The target is a CRM domain-containing protein from Bacillota.

Target sequence: MLTSKQKKYLKSEAHALKPIFQVGKDGVGMKQANSINDALKAKELIKVKLLDTCPQTVNEAALEISRLTKAEVVHIIGHTIILYKASEKGIYQI

Starting minibinder: SEEVDRLLDEAKQFLRAAIDALNRARTARSLRRVRRRVRRNHDDFKRRAALLGPDEDLRQADLFFRALLKQLTKRVRAAEAAEQ

Predicted structure:
């Protein structure tokens, strides 16, 4: 589990990233979670953007992603969720 | 500040454990037990956060507690309906 220091580090690293996944009218379910988890395995740190059509609030979506993928929520800004999950690649200094 | 960081770390540790317990819970009774623990921890978090003043990270943690409680209530209701 990430400390506040580790989250600050990852938040800084995420600044230049663009969202690579968008969540629309279907919200976060198992299909979306599986795709997000695949992206986390490849990149460890990603941004997910909620479209206006998403029926969940950003905090509800973040909770559901965290529950289904075991990813850590690094930060939420507007409708964008920053997620981290360690992989064997060790891309970030955790 | 150091006190804000400590409170946030404690909250995150608790929230991870609560999410894991939510995932394991099979019955309305177990879900209600998880919800009670989250409510108590959320109340404690709010009291301690109030002593530290406004902070964006504390505000986000509060919203996450609220989202978790909302989901727990939905899960409790669904489990109660299935068990009647």
């Amino acid at each position: 589990m990430l400390t506040s220091k580790q989250k600050k580090y990852l938040k800084s690293e995420a600044h230049a990233l663009k969202p690579i996944f968008q969540v629309g009218k279907d919200g976060v379910g198992m299909k979306q979670a599986n795709s997000i988890n695949d992206a986390l395995k490849a990149k460890e740190l990603i941004k997910v953007k909620l479209l206006d059509t998403c029926p969940q609030t950003v905090n509800e979506a973040a909770l559901e992603i965290s529950r289904l993928t075991k990813a850590e929520v690094v930060h939420i800004i507007g409708h964008t969720i920053i997620l981290y999950k360690a992989s064997e690649k060790g891309i970030y200094q955790i | 500040s150091e006190e804000v960081d400590r409170l946030l770390d404690e909250a995150k540790q608790f929230l991870r454990a609560a999410i894991d317990a939510l995932n394991r819970a099979r019955t309305a009774r177990s879900l209600r037990r998880v919800r009670r623990r989250v409510r108590r921890n959320h109340d404690d978090f709010k009291r301690r956060a109030a002593l530290l003043g406004p902070d964006e990270d504390l505000r986000q943690a509060d919203l996450f507690f609220r989202a978790l409680l909302k989901q727990l209530t939905k899960r409790v209701r669904a489990a109660e309906a299935a068990e009647q």

All structures and binding effects described here were computed, and none was measured.

The first variant was Q13R/R66Q/Q71K. Binder Gln71 had rested on target Leu63 and hydrogen-bonded to Glu64, while binder Gln13 grazed target Met1 and Arg66 made no lasting contact. The variant was predicted to bind better and became the template. Lys71 formed a salt bridge with target Glu64, and Arg13 settled against target Met1. The new charge pair plausibly helped, although its contribution was not isolated.

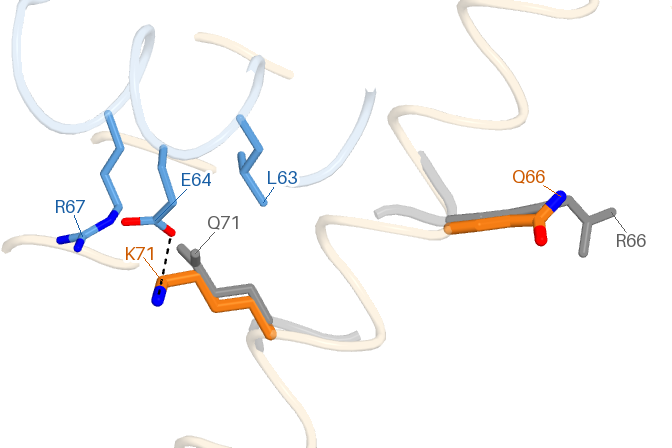
Q71K and R66Q with target Leu63, Glu64 and Arg67; old side chains are gray, new ones orange and target residues blue. Throughout, dashed lines are the polar contacts of just the one model drawn; only those that persist from model to model count as bonds in the text.

In R13Y/L63H/F64M, the outgoing Arg13 had touched target Met1, Leu63 had brushed target Asn59, and Phe64 had covered target Ala62 and Leu63. This combination came out behind in the prediction. The replacements kept the same partners, but two hydrogen bonds from the binder's first helix disappeared. Flexible methionine may have filled the nonpolar patch less well than the aromatic ring.

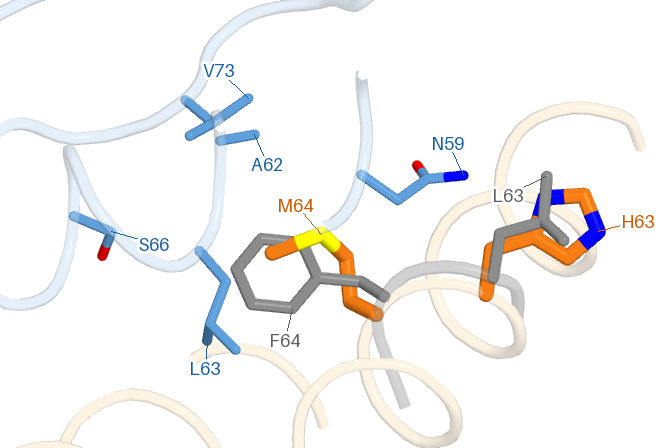
F64M and L63H with target Asn59, Ala62 and Leu63.

D9A/L22T/L63V removed an aspartate that hydrogen-bonded to target Ser4, along with two leucines that skimmed target Arg67 and Asn59. It was predicted to be deleterious. Ala9 lay against target Met1, and binder Asp5 also lost contacts with Ser4. Since a methyl group cannot accept hydrogen bonds, weaker polar anchoring was a likely cause.

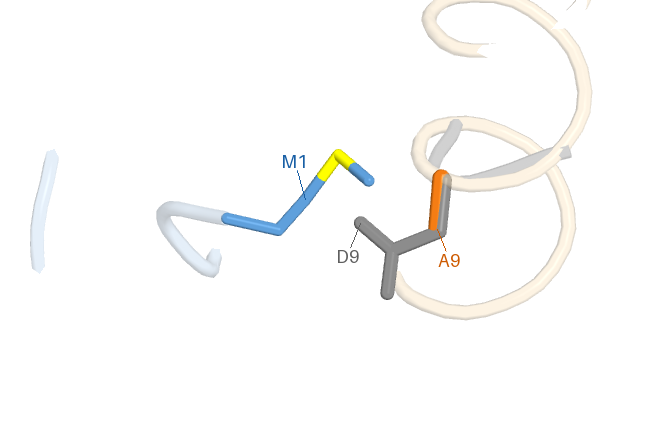
D9A near target Met1, with the old binder laid onto the new pose.

L15Q/L22M changed two leucines in the first helix: Leu15 had no stable target partner, and Leu22 only just reached target Arg67. The prediction put this variant ahead, and it became the template. Met22 lay against Arg67, perhaps because its longer chain could reach the arginine's hydrocarbon stem. Gln15 stayed off the interface, while binder Gln60 gained a hydrogen bond to target Asn59.

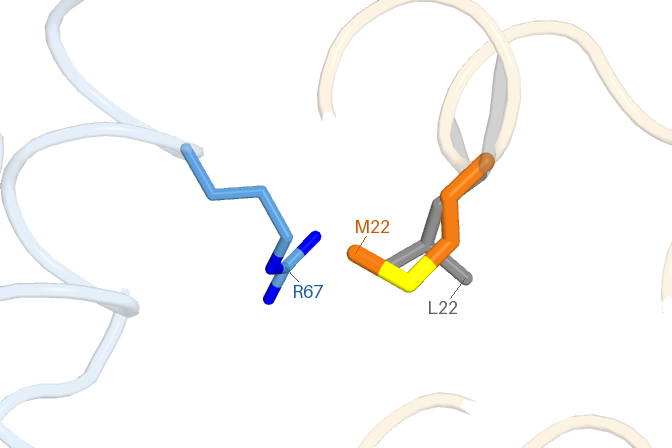
L22M beside target Arg67.

Q60K/A67S altered the third helix, where Gln60 had contacted target Asn59 and Ile76, and Ala67 had sat against target Asn59 and Glu60. The variant was predicted to bind far worse. It could not be placed reliably on the target, so its contacts offered no explanation. Losing the glutamine's hydrogen bond or crowding a hydroxyl into the alanine's site may have contributed.

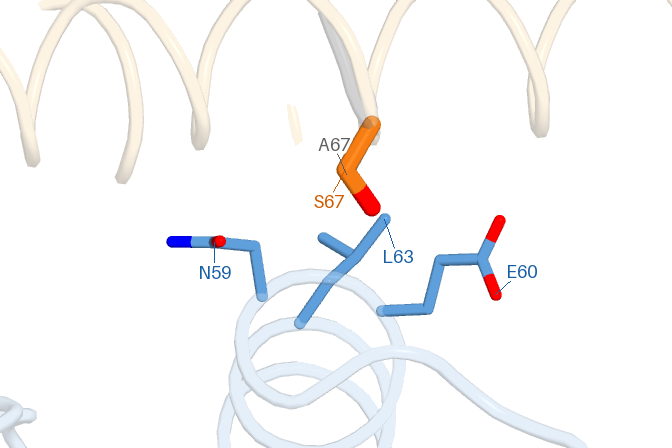
A67S with target Asn59, Glu60 and Leu63, the variant laid onto the template's pose.

Before D9L/K12Q/K70E, binder Asp9 had bonded to target Ser4, Lys12 had lain near target Lys7, and Lys70 had paired with target Glu60. Together the mutations were predicted to be deleterious. Gln12 met target Met1, but Leu9 made no hydrogen bonds and Glu70 faced the like charge of target Glu60. Either polar loss could have outweighed any relief from separating the two lysines.

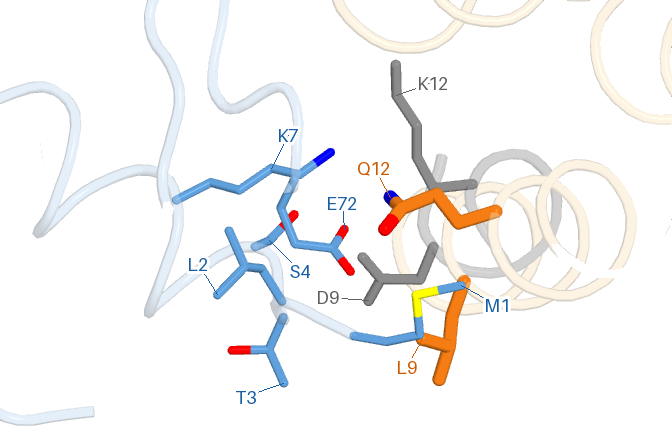
K12Q and D9L with target Met1, Thr3, Ser4 and Lys7.

D9P/D57N/Q60S replaced the hydrogen-bond partners of target Ser4 and Asn59, plus Asp57, which lightly touched target His75. It came out far behind in the prediction. All three new residues made only glancing contacts, and binder Asp5 lost its hold on target Ser4 and Lys8. Proline may have distorted the first helix, while serine was probably too short to substitute for glutamine.

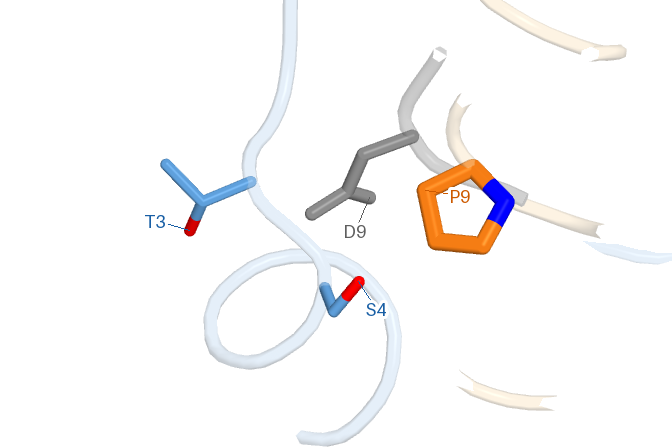
D9P with target Thr3 and Ser4.

In D9Q/M22W/L63R, the original residues had contacted target Thr3 and Ser4, Arg67, and Asn59, respectively. Much worse binding was predicted. Trp22 spread over target Leu63 and Arg67, but Gln9 lay against target Met1, Arg63 scarcely reached target Asn59, and the salt bridge from Asp5 to target Lys8 broke. The extra packing apparently did not repay the polar losses.

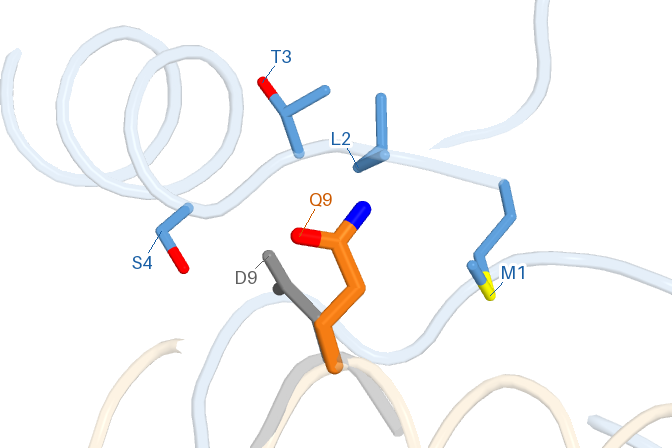
D9Q with target Met1, Leu2, Thr3 and Ser4.

D5Q/I19L/Q60F spanned the interface: Asp5 had engaged target Ser4 and Lys8, Ile19 target Leu63 and Arg67, and Gln60 target Asn59 and Ile76. The set was predicted to be strongly deleterious, and no dependable bound arrangement emerged. With a charge, a branched shape and a hydrogen-bonding group all changed, the cause could not be assigned.

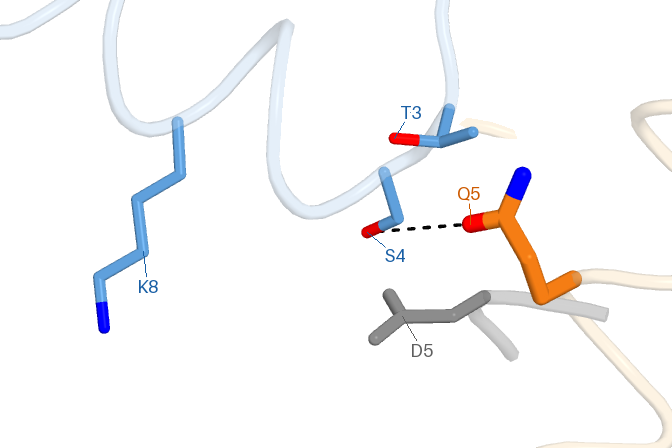
D5Q with target Thr3, Ser4 and Lys8.

D5I/D44R/F64M exchanged Asp5, the partner of target Ser4 and Lys8, the noncontacting Asp44, and Phe64, which covered target Ala62 and Leu63. This variant was predicted to bind worse. Ile5 merely brushed Ser4 and could form no salt bridge, while Met64 touched target Asn59 and Leu63. Loss of the carboxylate, the ring or both probably accounted for the decline.

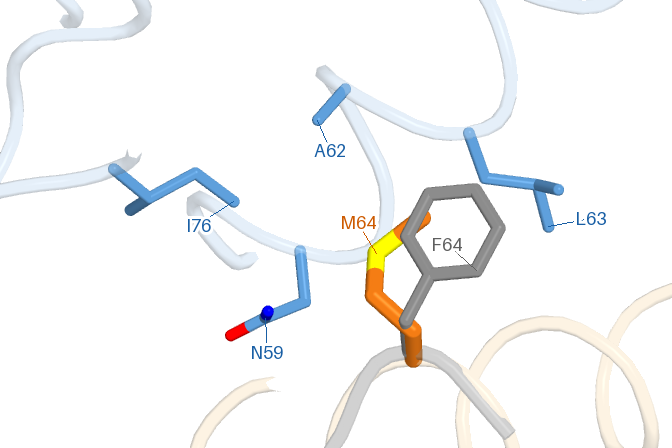
F64M with target Asn59, Ala62, Leu63 and Ile76.

With D9T/D57E/K70N, the residues replaced were Asp9, bonded to target Ser4, Asp57, grazing target His75, and Lys70, paired with target Glu60. The combination was predicted to be roughly neutral, and the template was retained. Thr9 and Asn70 gave up the old polar contacts, but Glu57 formed a salt bridge with target Lys11, which may have compensated.

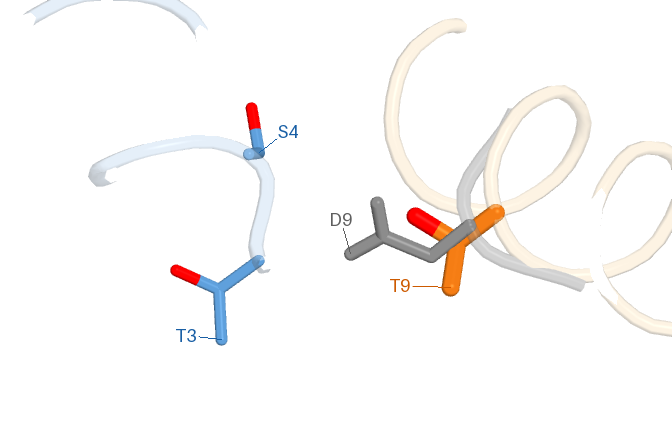
D9T with target Thr3 and Ser4.

R13E/I19L/N23I lay wholly in the first helix. Arg13 had skimmed target Met1, Ile19 had rested on target Leu63 and Arg67, and Asn23 had hydrogen-bonded to that arginine's backbone. The variant fell far behind in the prediction. Leu19 traded target Leu63 for Ser66, Ile23 kept only nonpolar contact, and binder Arg16 lost its hydrogen bonds to Ser66 while pairing with target Glu72. These changes suggested a less well seated helix.

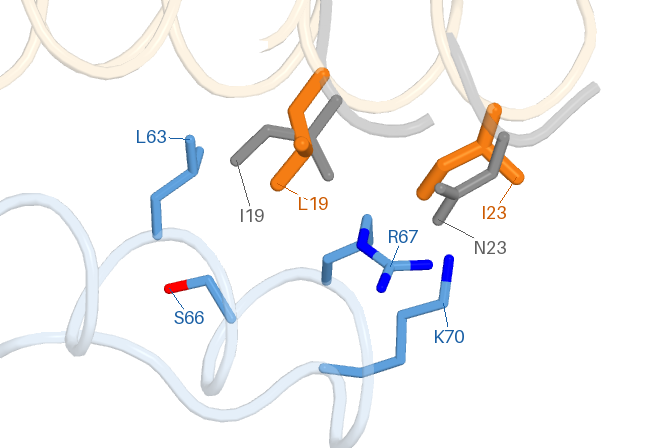
I19L and N23I with target Leu63, Ser66, Arg67 and Lys70.

R13K/A67S replaced an arginine at the fringe of target Met1 and the alanine against target Asn59 and Glu60. The predicted effect was strongly deleterious. Lys13 touched Met1, Ser67 no longer contacted Glu60, and binder Gln60 lost its hydrogen bond to Asn59. Both variants carrying A67S fared badly, hinting at a cost for partly burying a hydroxyl, though neither tested it alone.

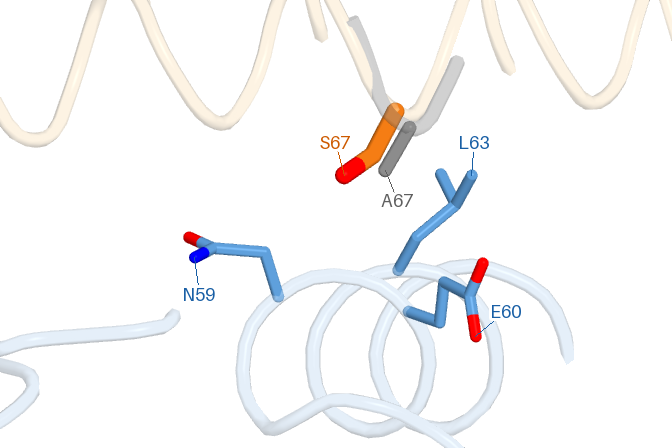
A67S with target Asn59, Glu60 and Leu63.

The single mutation F64A removed the ring lying on target Ala62 and Leu63. The variant was predicted to bind far worse, and the complex could not be modelled with confidence. Alanine presumably left the nonpolar patch uncovered, pointing to Phe64 as a hydrophobic anchor.

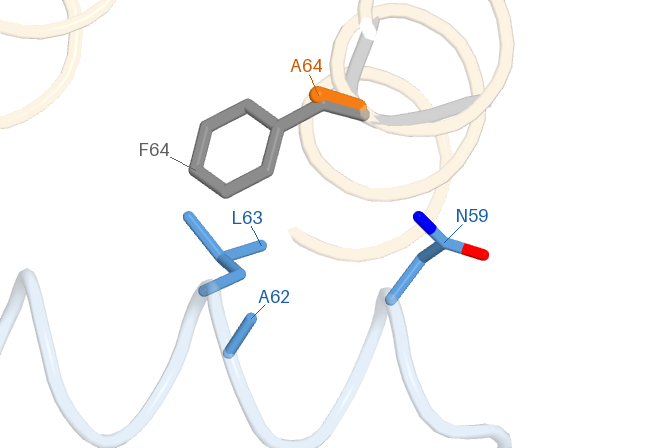
F64A with target Asn59, Ala62 and Leu63, the variant laid onto the template's pose.

K12A shortened a binder lysine that had stood near target Lys7. It was predicted to be beneficial and was carried into the template. Ala12 hardly touched target Met1 and Lys7, so relief of charge repulsion was the likeliest reason. Hydrogen bonds also shifted: binder Asp5 took over from Asp9 at the target Ser4 side chain, and binder Asn23 regained one to target Arg67.

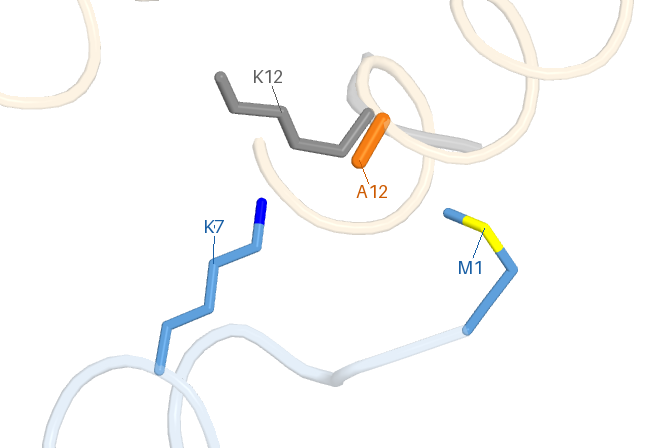
K12A with target Met1 and Lys7.

D9K reversed the charge of a residue that rested on target Thr3 and hydrogen-bonded to the Ser4 backbone. This variant came out far behind in the prediction. Lys9 kept neither contact and only grazed target Met1. The start of a helix, with its free backbone amides, generally suits a carboxylate, and the target's nearby lysines probably made a positive charge still less welcome.

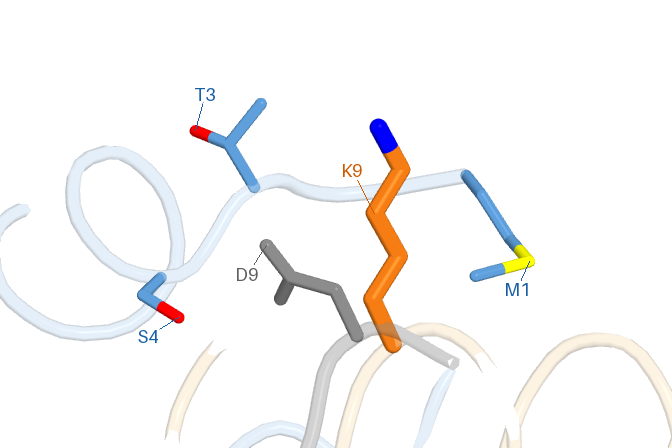
D9K with target Met1, Thr3 and Ser4.

The best design carried K12A/Q13R/L15Q/L22M/R66Q/Q71K. It was predicted to bind far better than the starting minibinder, through a confidently modelled interface.

Final sequence: SEEVDRLLDEAARFQRAAIDAMNRARTARSLRRVRRRVRRNHDDFKRRAALLGPDEDLRQADLFFQALLKKLTKRVRAAEAAEQ

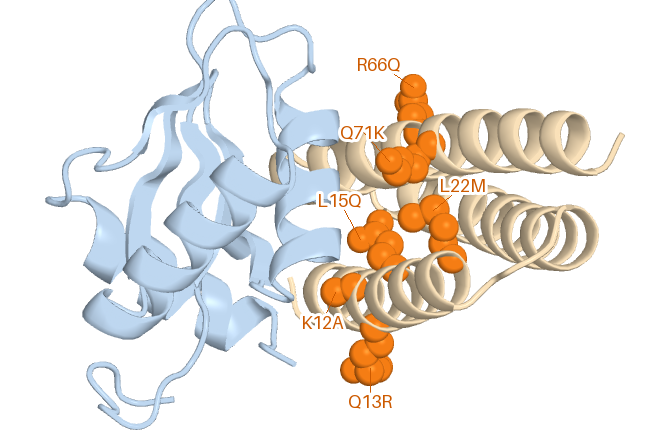
The final complex, with the target pale blue, the binder pale orange and mutated side chains as orange spheres.

Overall, the predictions favored nonpolar packing on the target helix around Leu63, supplied by binder Phe64, Ile19, Ala67 and Leu68. The evidence was strongest for a large hydrophobic side chain at binder position 64; support for isoleucine at 19 and alanine at 67 came only from combined mutations. Around this core, the favored design paired Lys70 and Lys71 with target Glu60 and Glu64, hydrogen-bonded Arg16 and Asn23 to target Ser66 and Arg67, and kept Gln60 against target Ile76.

Near the target's lysine-rich N-terminus, the predictions favored aspartates at binder positions 5 and 9 and a small, uncharged residue at 12. They argued most directly against lysine at 9 or 12 and against truncating Phe64, and more tentatively against proline at 9, serine at 67 and replacing Gln60.